The target is a Zn-ribbon domain-containing OB-fold protein from Bacillota, with the sequence: MEKLDFFAPRISADTKTFWEGCKEHKLEIQRCKKCGKLRWPAAFLCPDCLSSETEMQEMSGEGTLYSYVTFQKAFHPSVQDKVPYTVGVVEMEGGVRIISNIVDCEPEQLACNKKVKMKWMDCEEYTKPVFELVEEA

The starting design is a 68-residue minibinder: ASIVEVVERVFRALAKRGDATYARRGDDPPDRPDREDLRRLAKYVRRIRRWLGDDPLVEAIEEFLDEA

This is the structural model for those sequences.
């Protein structure tokens, strides 16, 4: 029986560059060439100045946890082994916020403003970034 | 309001229903998405799914929209 990957992104022409970068373990976010705004998710026009002139900026993969939600109950049997499941808003350099999975943590370890770092999930059909808490020395 | 901010309102609404645990930096957002927030979510849910797949967040957003 083939196992469905419920977390697989749907890669489209407007996101292809991002996902190709992920295959090379580069996290690249859109930056408006006119006003410099970093944005996520990808969009044709800059939300601040409406320019279509866009470049990609490689991000460090470091950030802080801005907000998060932890699901205690699986909505589908295929994710039963994933609960507790945490989705977080991660704020990265330039103030850009992205929504991603926060992995390898107990719910009790989570708190806003904690440092997180990117971790690559290399899957058969795609590679995607997820985030984990940074261990304190 | 950005799509991230609208999604955070869904996070809070889910926590108030007991479906999830939520936390946010700074002041709490409004308790629930308003009508305009729901229209924005309906427009953006397909974009979110393209990035996250069938993530529990996406399923929760769609369930929330069906009840509205």
């Amino acid at each position: 029986m083939e196992k469905l990957d419920f977390f697989a992104p749907r890669i489209s022409a407007d996101t292809k560059t991002f996902w190709e970068g992920c295959k090379e373990h580069k996290l690249e976010i859109q930056r408006c060439k006119k006003c410099g705004k970093l944005r996520w998710p990808a969009a044709f026009l800059c939300p601040d100045c409406l320019s279509s002139e866009t470049e990609m900026q490689e991000m460090s993969g470091e950030g802080t946890l801005y907000s998060y939600v932890t699901f205690q109950k699986a909505f589908h049997p295929s994710v039963q082994d994933k609960v507790p499941y945490t989705v977080g808003v991660v704020e990265m350099e330039g103030g850009v916020r992205i929504i991603s999975n926060i992995v390898d943590c107990e719910p009790e370890q989570l708190a806003c403003n904690k440092k997180v770092k990117m971790k690559w999930m290399d899957c058969e059909e795609y590679t995607k970034p997820v985030f984990e808490l940074v261990e304190e020395a | 309001a950005s799509i991230v901010e609208v999604v955070e309102r869904v996070f809070r609404a889910l926590a108030k229903r007991g479906d999830a645990t939520y936390a946010r930096r700074g002041d709490d957002p409004p308790d629930r998405p308003d009508r305009e927030d729901l229209r924005r979510l309906a427009k953006y849910v397909r974009r979110i799914r393209r990035w996250l797949g069938d993530d529990p967040l996406v399923e929760a957003i769609e369930e929330f929209l069906d009840e509205a």

The site combines an exposed strand edge, a largely hydrophobic sheet face and a neighbouring aromatic patch. The binder's strand pairs its backbone with target Tyr68 and Thr70, and binder Arg25 extends the pairing to target Tyr66. Binder helix 1 lies across target Val69, Val89 and Ile99, while helix 3 covers target Phe71, Tyr85 and Val87. From helix 2, binder Trp51 reaches among target Thr15, Phe18, Trp19, Trp40 and Pro41.

All structures and outcomes here are predictions from a model, with no experiment behind them. Each step makes one or more changes to the reference, the best binder design so far, and is judged against it.

Step 1 makes p.Glu5Arg and p.Glu8Phe in helix 1, and the modelled interface deteriorates. Position 5 has no stable contact with either side chain. Phe8 still rests on target Tyr66 and Ser67, but lacks the glutamate's hydrogen bond to Ser67 and its packing with target Val89. Binder Arg24 also lets go of target Tyr66. The lost hydrogen bonds are a plausible cost, and neither change is kept.

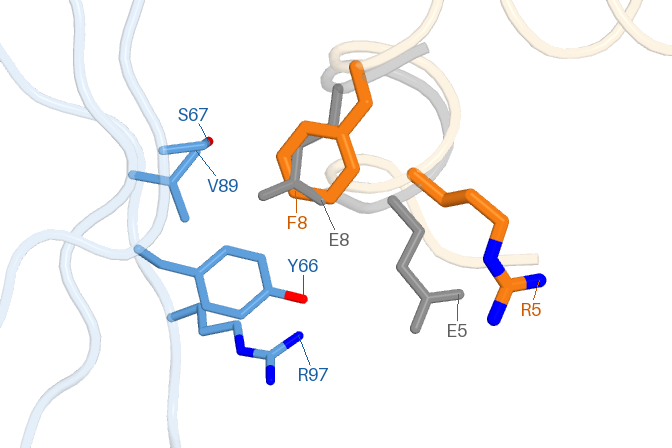
Changes p.Glu8Phe and p.Glu5Arg with target Tyr66, Ser67, Val89 and Arg97, showing old side chains in gray, new ones in orange and target residues in blue. Each close-up shows one of several predicted models, with close polar atoms joined by dashes; some don't hold up in repeat predictions, and the text doesn't count them.

With p.Glu8Leu, p.Arg25Ser and p.Arg50Ile, step 2 sees the modelled interface deteriorate. Leu8 cannot hydrogen-bond to target Ser67. In the loop after the binder's strand, Ser25 preserves the backbone pairing but loses arginine's bonds to target Thr64, Asn113 and Glu91. Ile50, in helix 2, gives up a salt bridge to target Asp14 and a backbone bond to target Arg10. Each change removes polar contacts, so none can be singled out.

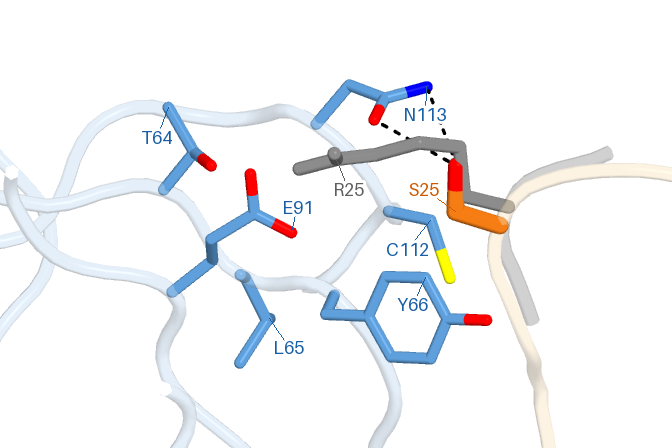
Change p.Arg25Ser beside target Thr64, Tyr66, Glu91 and Asn113.

Step 3 combines p.Arg25Tyr, p.Asp55Leu and p.Leu57Ser; the modelled interface deteriorates. Binder Tyr25 lies against target Tyr66 and Asn113 without replacing the salt bridge to Glu91. Leu55, in the loop before helix 3, trades a hydrogen bond with target Tyr85 for contact with target Val87, which binder position 57 no longer reaches. The whole binder shifts, and the starting design remains the reference.

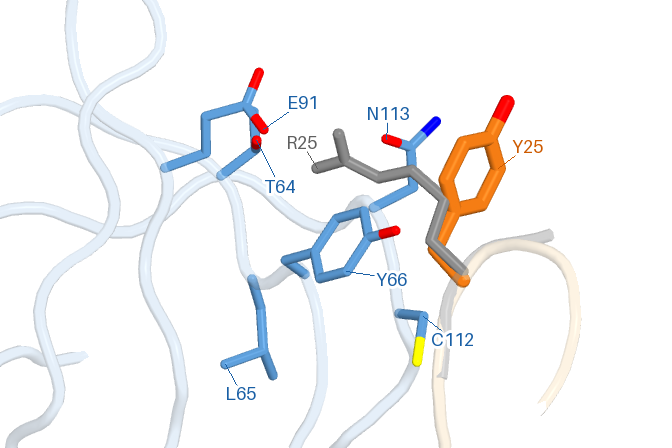
Change p.Arg25Tyr with target Thr64, Tyr66, Glu91 and Asn113.

Step 4 introduces p.Asp19Ile, p.Ala23Arg and p.Trp51Tyr, and the modelled interface improves. Just before the binder's strand, Ile19 turns a marginal contact into a backbone bond with target Gln72 and packing against target Phe75. Binder Arg23 pairs with target Tyr68 as alanine does. Binder Tyr51 loses target Trp19 but stays in the aromatic patch and hydrogen-bonds to the backbone of target Ala42. Longer strand pairing or this new anchor could explain the gain. All three changes carry forward.

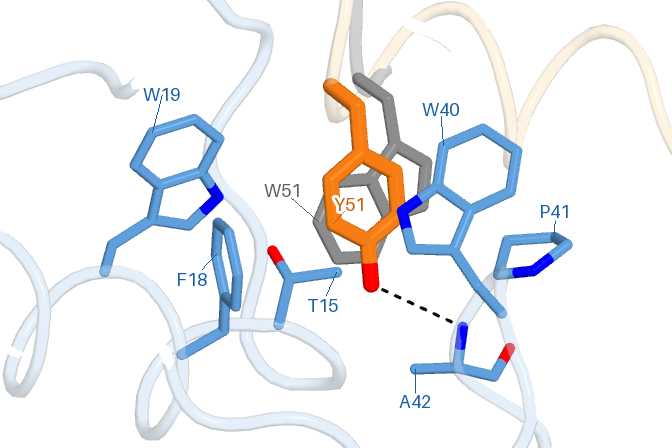
Change p.Trp51Tyr among target Thr15, Phe18, Trp19, Trp40, Pro41 and Ala42.

In step 5, p.Tyr22Leu alone makes the modelled interface deteriorate. Both side chains at this strand position only graze the target, and the losses appear elsewhere: binder Val4, Phe11 and Arg24 stop packing against target Ile99, Val87 and Tyr66, respectively. The ring may therefore help position other parts of the binder. Tyr22 stays.

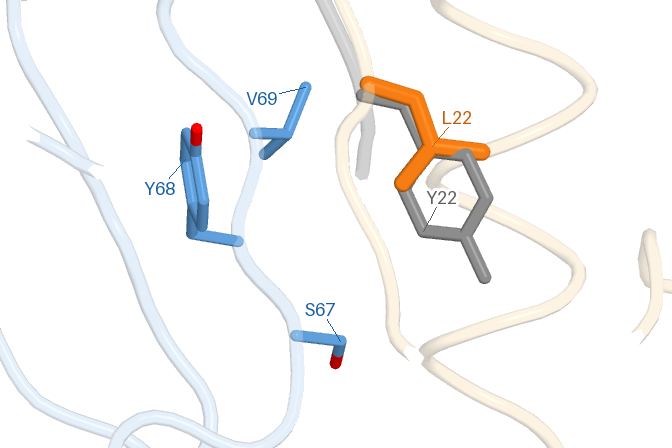
Change p.Tyr22Leu next to target Ser67, Tyr68 and Val69.

Step 6 pairs p.Arg25Tyr with p.Pro56Val, and the modelled interface deteriorates. Val56, at the start of helix 3, retains proline's partners and adds target Phe71. Binder Tyr25 again forfeits the hydrogen bonds to target Thr64 and Asn113 and the salt bridge to Glu91. That recurring loss suggests a neutral ring is a poor substitute for arginine here, although removing the proline may also matter.

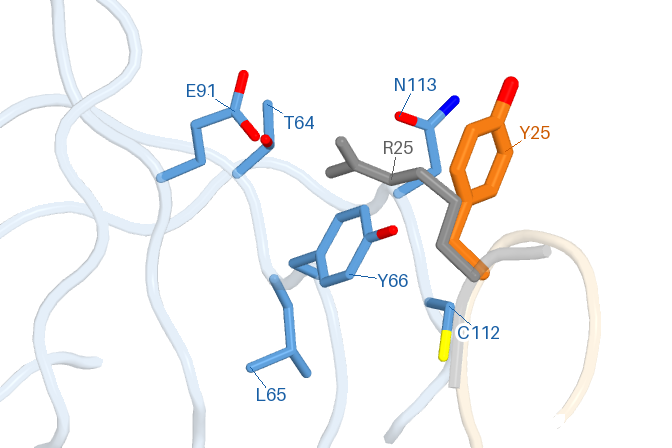
Target Thr64, Tyr66, Glu91 and Asn113 around p.Arg25Tyr.

Under p.Tyr22Arg and p.Arg50Leu, in step 7, the modelled interface deteriorates. Binder Arg22 gains contact with target Val69. Binder Leu50 holds the backbone bond to target Arg10, but its hydrocarbon side chain cannot reproduce arginine's bonds to target Ser12 and Asp14. Helix 1 also loses some packing on the sheet. Either change could be responsible, and both are dropped.

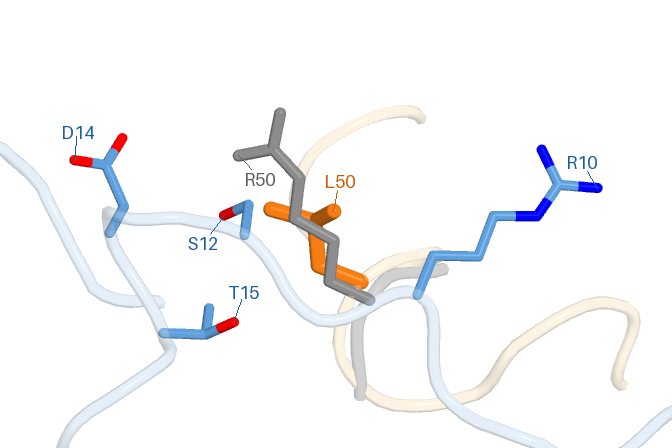
Change p.Arg50Leu near target Arg10, Ser12, Asp14 and Thr15.

Step 8 brings p.Ile3His in helix 1 and p.Leu52Phe in helix 2, and the modelled interface deteriorates. His3 meets target Pro41 more fully, and Phe52 sits on target Ile99 as leucine does. Binder Phe11, however, loses target Tyr68 and Val89. Added bulk may disturb the seating of helix 1, though the changed residues' own contacts offer no explanation.

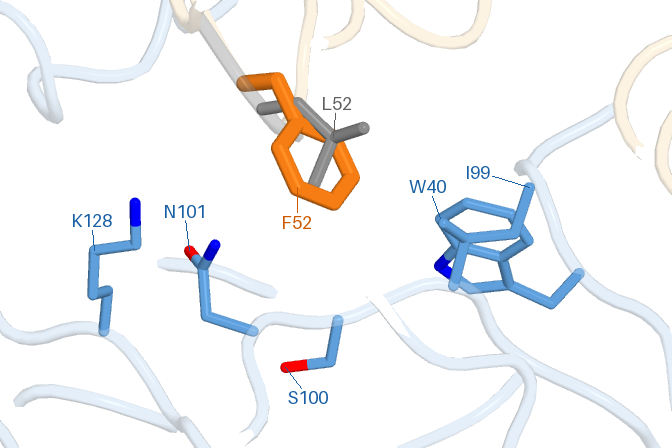
Change p.Leu52Phe with target Trp40, Ile99 and Asn101.

For step 9, the changes are p.Ala20Glu and p.Arg23Val, both in the strand; the modelled interface deteriorates. Glu20 leaves target Phe71 for Thr70 and a hydrogen bond to Gln72. Val23 touches target Cys112 but no longer pairs with target Tyr68, and binder Ile19 loses its backbone bond to target Gln72. The new contacts apparently fail to compensate for frayed pairing at both ends of the strand.

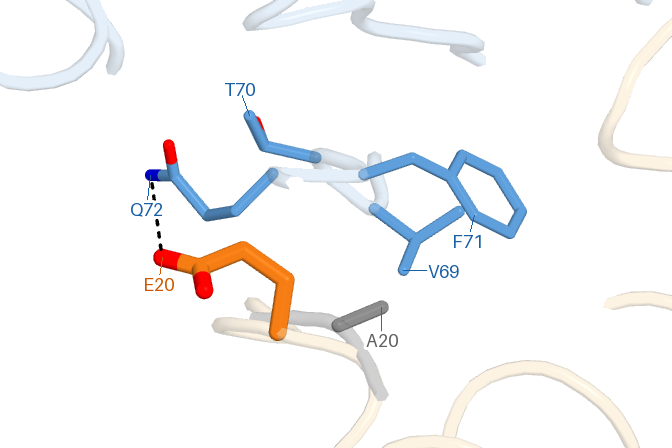
Change p.Ala20Glu alongside target Val69, Thr70, Phe71 and Gln72.

With p.Tyr22Phe and p.Arg50Glu in step 10, the modelled interface improves. Binder Phe22 keeps the ring and, like tyrosine, only brushes the target. Binder Glu50 loses the salt bridge to target Asp14 but retains the backbone bond to target Arg10 and, unlike leucine, the hydrogen bond to target Ser12. Its negative charge may also suit the nearby Arg10. Elsewhere, binder Tyr44 gains target Pro41, while binder Ile19 exchanges its bond to target Gln72 for packing on Phe71. Both changes enter the reference, their contributions unresolved.

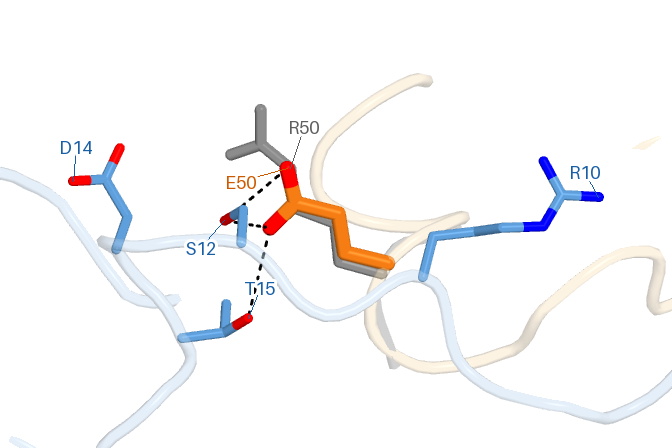
Change p.Arg50Glu near target Arg10, Ser12, Asp14 and Thr15.

Step 11 applies p.Phe22Trp and p.Arg47Ala, and the modelled interface deteriorates. Binder Trp22 adds contact with target Val69. In the reference, Arg47 of helix 2 forms a salt bridge with target Asp14 and a hydrogen bond to the backbone of target Ala42; alanine retains only the contact with target Pro41. Losing those polar links is a likely cause, but the larger ring at 22 cannot be excluded.

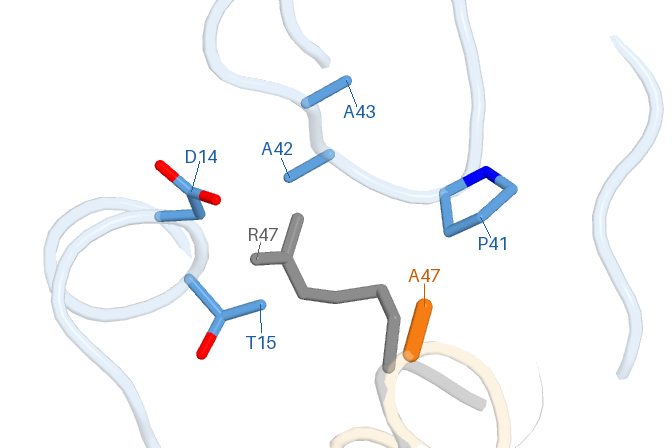
Change p.Arg47Ala facing target Asp14, Pro41 and Ala42.

Step 12 makes p.Arg47Glu on its own, and the modelled interface deteriorates sharply. Glutamate loses both of arginine's polar links and scarcely reaches target Pro41 and Ala42. A carboxylate cannot donate a hydrogen bond to a backbone carbonyl and would be expected to repel target Asp14. As a single change, this is direct support for keeping binder Arg47.

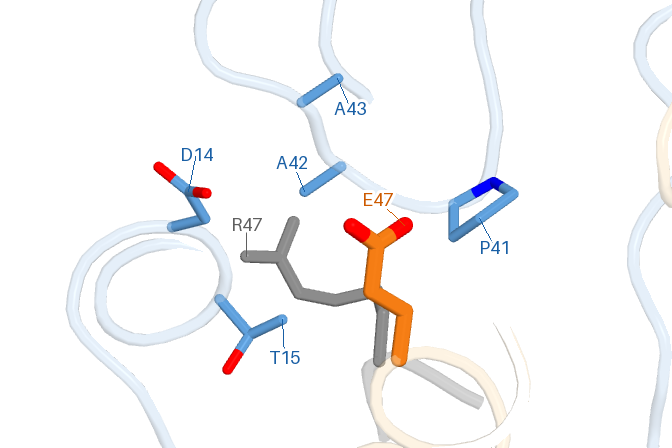
Change p.Arg47Glu facing target Asp14, Pro41 and Ala42.

In step 13, p.Phe11Met and p.Leu52Met come together, and the modelled interface improves. Met11 in helix 1 touches less of the sheet than phenylalanine, keeping only target Val69. Met52 in helix 2 settles on target Val87 and Ile99, where the reference's leucine makes little contact. Binder Glu5 also gains a salt bridge to target Arg97. Flexible, unbranched side chains may share this hydrophobic surface more comfortably. The changes are kept as a pair.

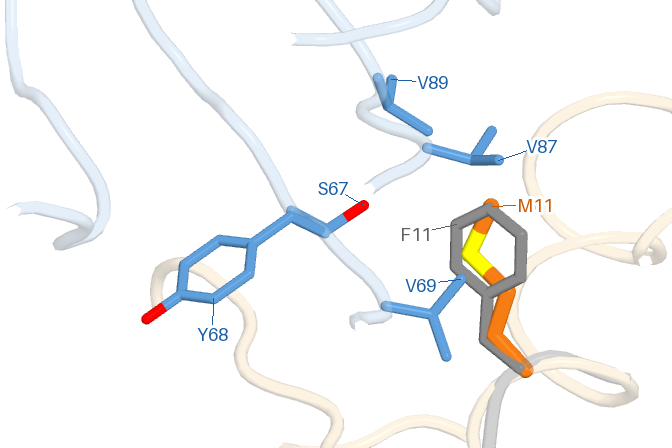
Change p.Phe11Met over target Tyr68, Val69, Val87 and Val89.

Step 14, p.Glu59Ile in helix 3, leaves the modelled interface about the same. Isoleucine reaches target His76, whereas glutamate has no lasting contact, but binder Asp55 loses a hydrogen bond to target Asn101. The gain and loss may offset each other, and the reference keeps Glu59.

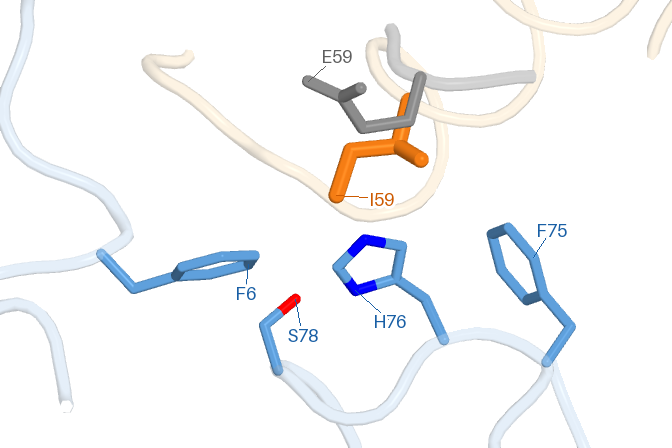
Change p.Glu59Ile near target Phe75, His76 and Ser78.

When step 15 introduces p.Tyr51Arg and p.Leu57Ala, the modelled interface deteriorates severely. Binder Arg51 loses all of tyrosine's contacts in the aromatic patch and merely skims target Pro9. Ala57 in helix 3 meets target Phe71 and Tyr85 instead of Val87. A charged group probably fits the largely nonpolar patch poorly, though the shorter side chain at 57 may share the blame.

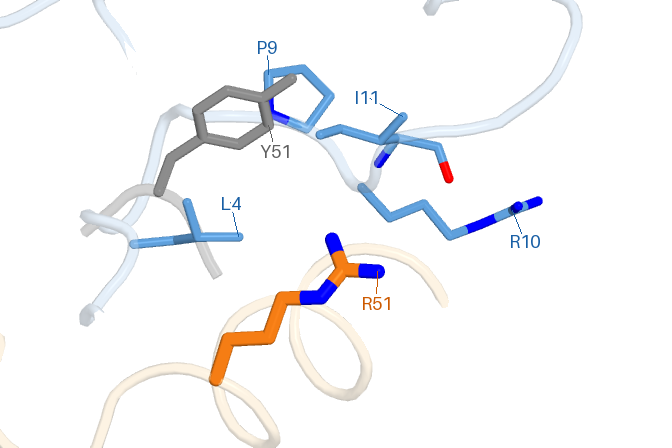
Change p.Tyr51Arg with target Leu4, Pro9, Arg10 and Ile11, the old binder overlaid on the new pose.

Step 16 combines p.Glu50Ile, p.Asp54Met and p.Asp55Arg, and the modelled interface deteriorates greatly. Binder Ile50 loses the hydrogen bonds to target Arg10 and Ser12. In the following loop, Met54 moves onto target Val87 and Ile99, abandoning a backbone bond to target Phe6 and a salt bridge to Arg10. Binder Arg55 loses the bonds to target Tyr85 and Asn101. The new hydrophobic contacts seem unable to replace this polar network.

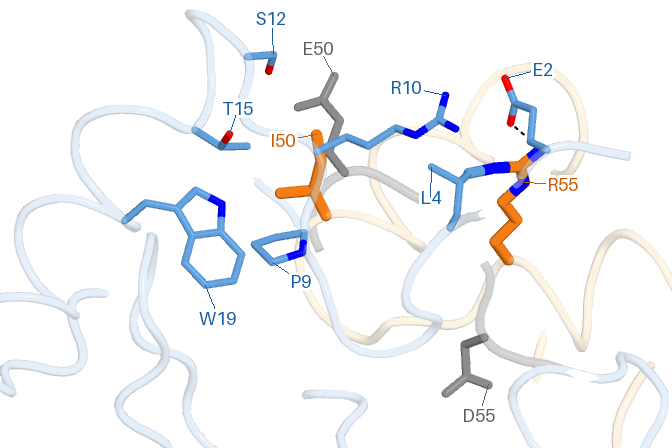
Changes p.Glu50Ile and p.Asp55Arg with target Leu4, Arg10, Ser12, Thr15 and Trp19.

With p.Glu63Met in helix 3, step 17 improves the modelled interface. Neither side chain makes a stable target contact. Binder Asp54 gains a backbone hydrogen bond to target Ser78, and binder Glu59 now rests against target His76. The effect is presumably indirect, and the contacts do not reveal how it arises. Met63 joins the reference.

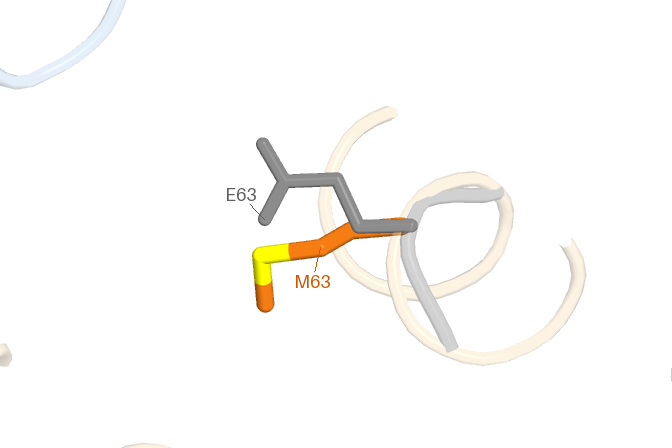
Change p.Glu63Met, with no target residue close enough to be drawn.

Step 18 makes p.Ile3Phe and p.Glu36Arg, and the modelled interface deteriorates steeply. Binder Phe3 adds target Trp40 to the existing contact with Pro41, while position 36 in helix 2 has no steady partner before or after. Binder Glu8 and Tyr44 lose target Val89 and Pro41, respectively, and the bonds around binder Glu50 rearrange. These mixed shifts do not account for so large a decline. Neither change is kept.

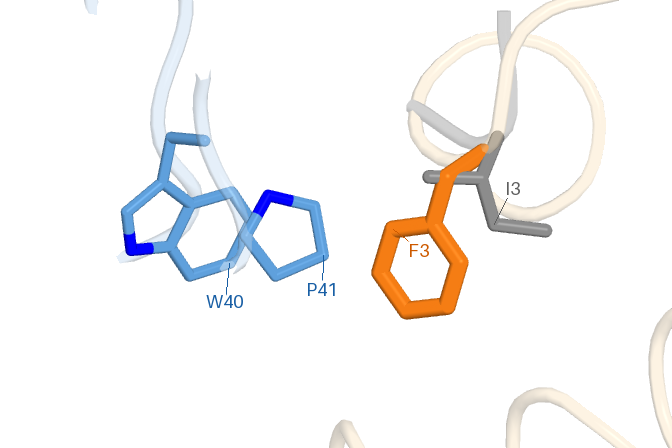
Change p.Ile3Phe beside target Trp40 and Pro41.

The best design overall is the reference from step 17: ASIVEVVERVMRALAKRGIATFRRRGDDPPDRPDREDLRRLAKYVRRIREYMGDDPLVEAIEMFLDEA

It carries p.Phe11Met, p.Asp19Ile, p.Tyr22Phe, p.Ala23Arg, p.Arg50Glu, p.Trp51Tyr, p.Leu52Met and p.Glu63Met. Its modelled interface is greatly improved over the start and is predicted with confidence.

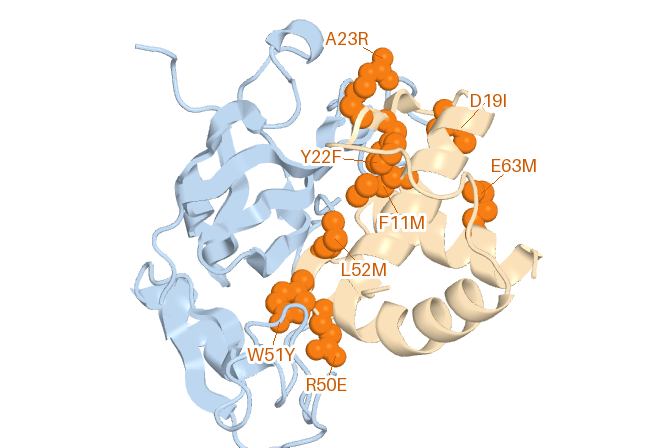
The final complex, with the target in pale blue, the binder in pale orange and side chains that differ from the start as orange spheres.

The predictions favor a binder whose positions 21, 23 and 25 pair through their backbones with target Thr70, Tyr68 and Tyr66, supported by hydrophobic side chains of moderate size across the sheet. Binder Val4, Val7, Met11, Met52 and Leu57 provide that cover, with Ile19 and Pro56 against target Phe71 and Phe75. Position 51 suits an aromatic residue, and tyrosine adds a hydrogen bond to target Ala42. Position 22 does best with phenylalanine or tyrosine despite its light contact, and Met63 helps without any steady contact.

Around this core, the predictions favor specific polar partners: binder Arg47 for target Asp14 and Ala42, Arg25 for target Thr64, Glu91 and Asn113, Glu8 for target Ser67, Glu50 for target Ser12, Asp54 for target Arg10, and Asp55 for target Tyr85 and Asn101. The case for Arg47 is the most direct, since the others rest on combined changes. The models disfavor an acid at 47, arginine at 51, rings at 3, disrupted strand pairing, and trading these polar anchors for extra hydrophobic contact.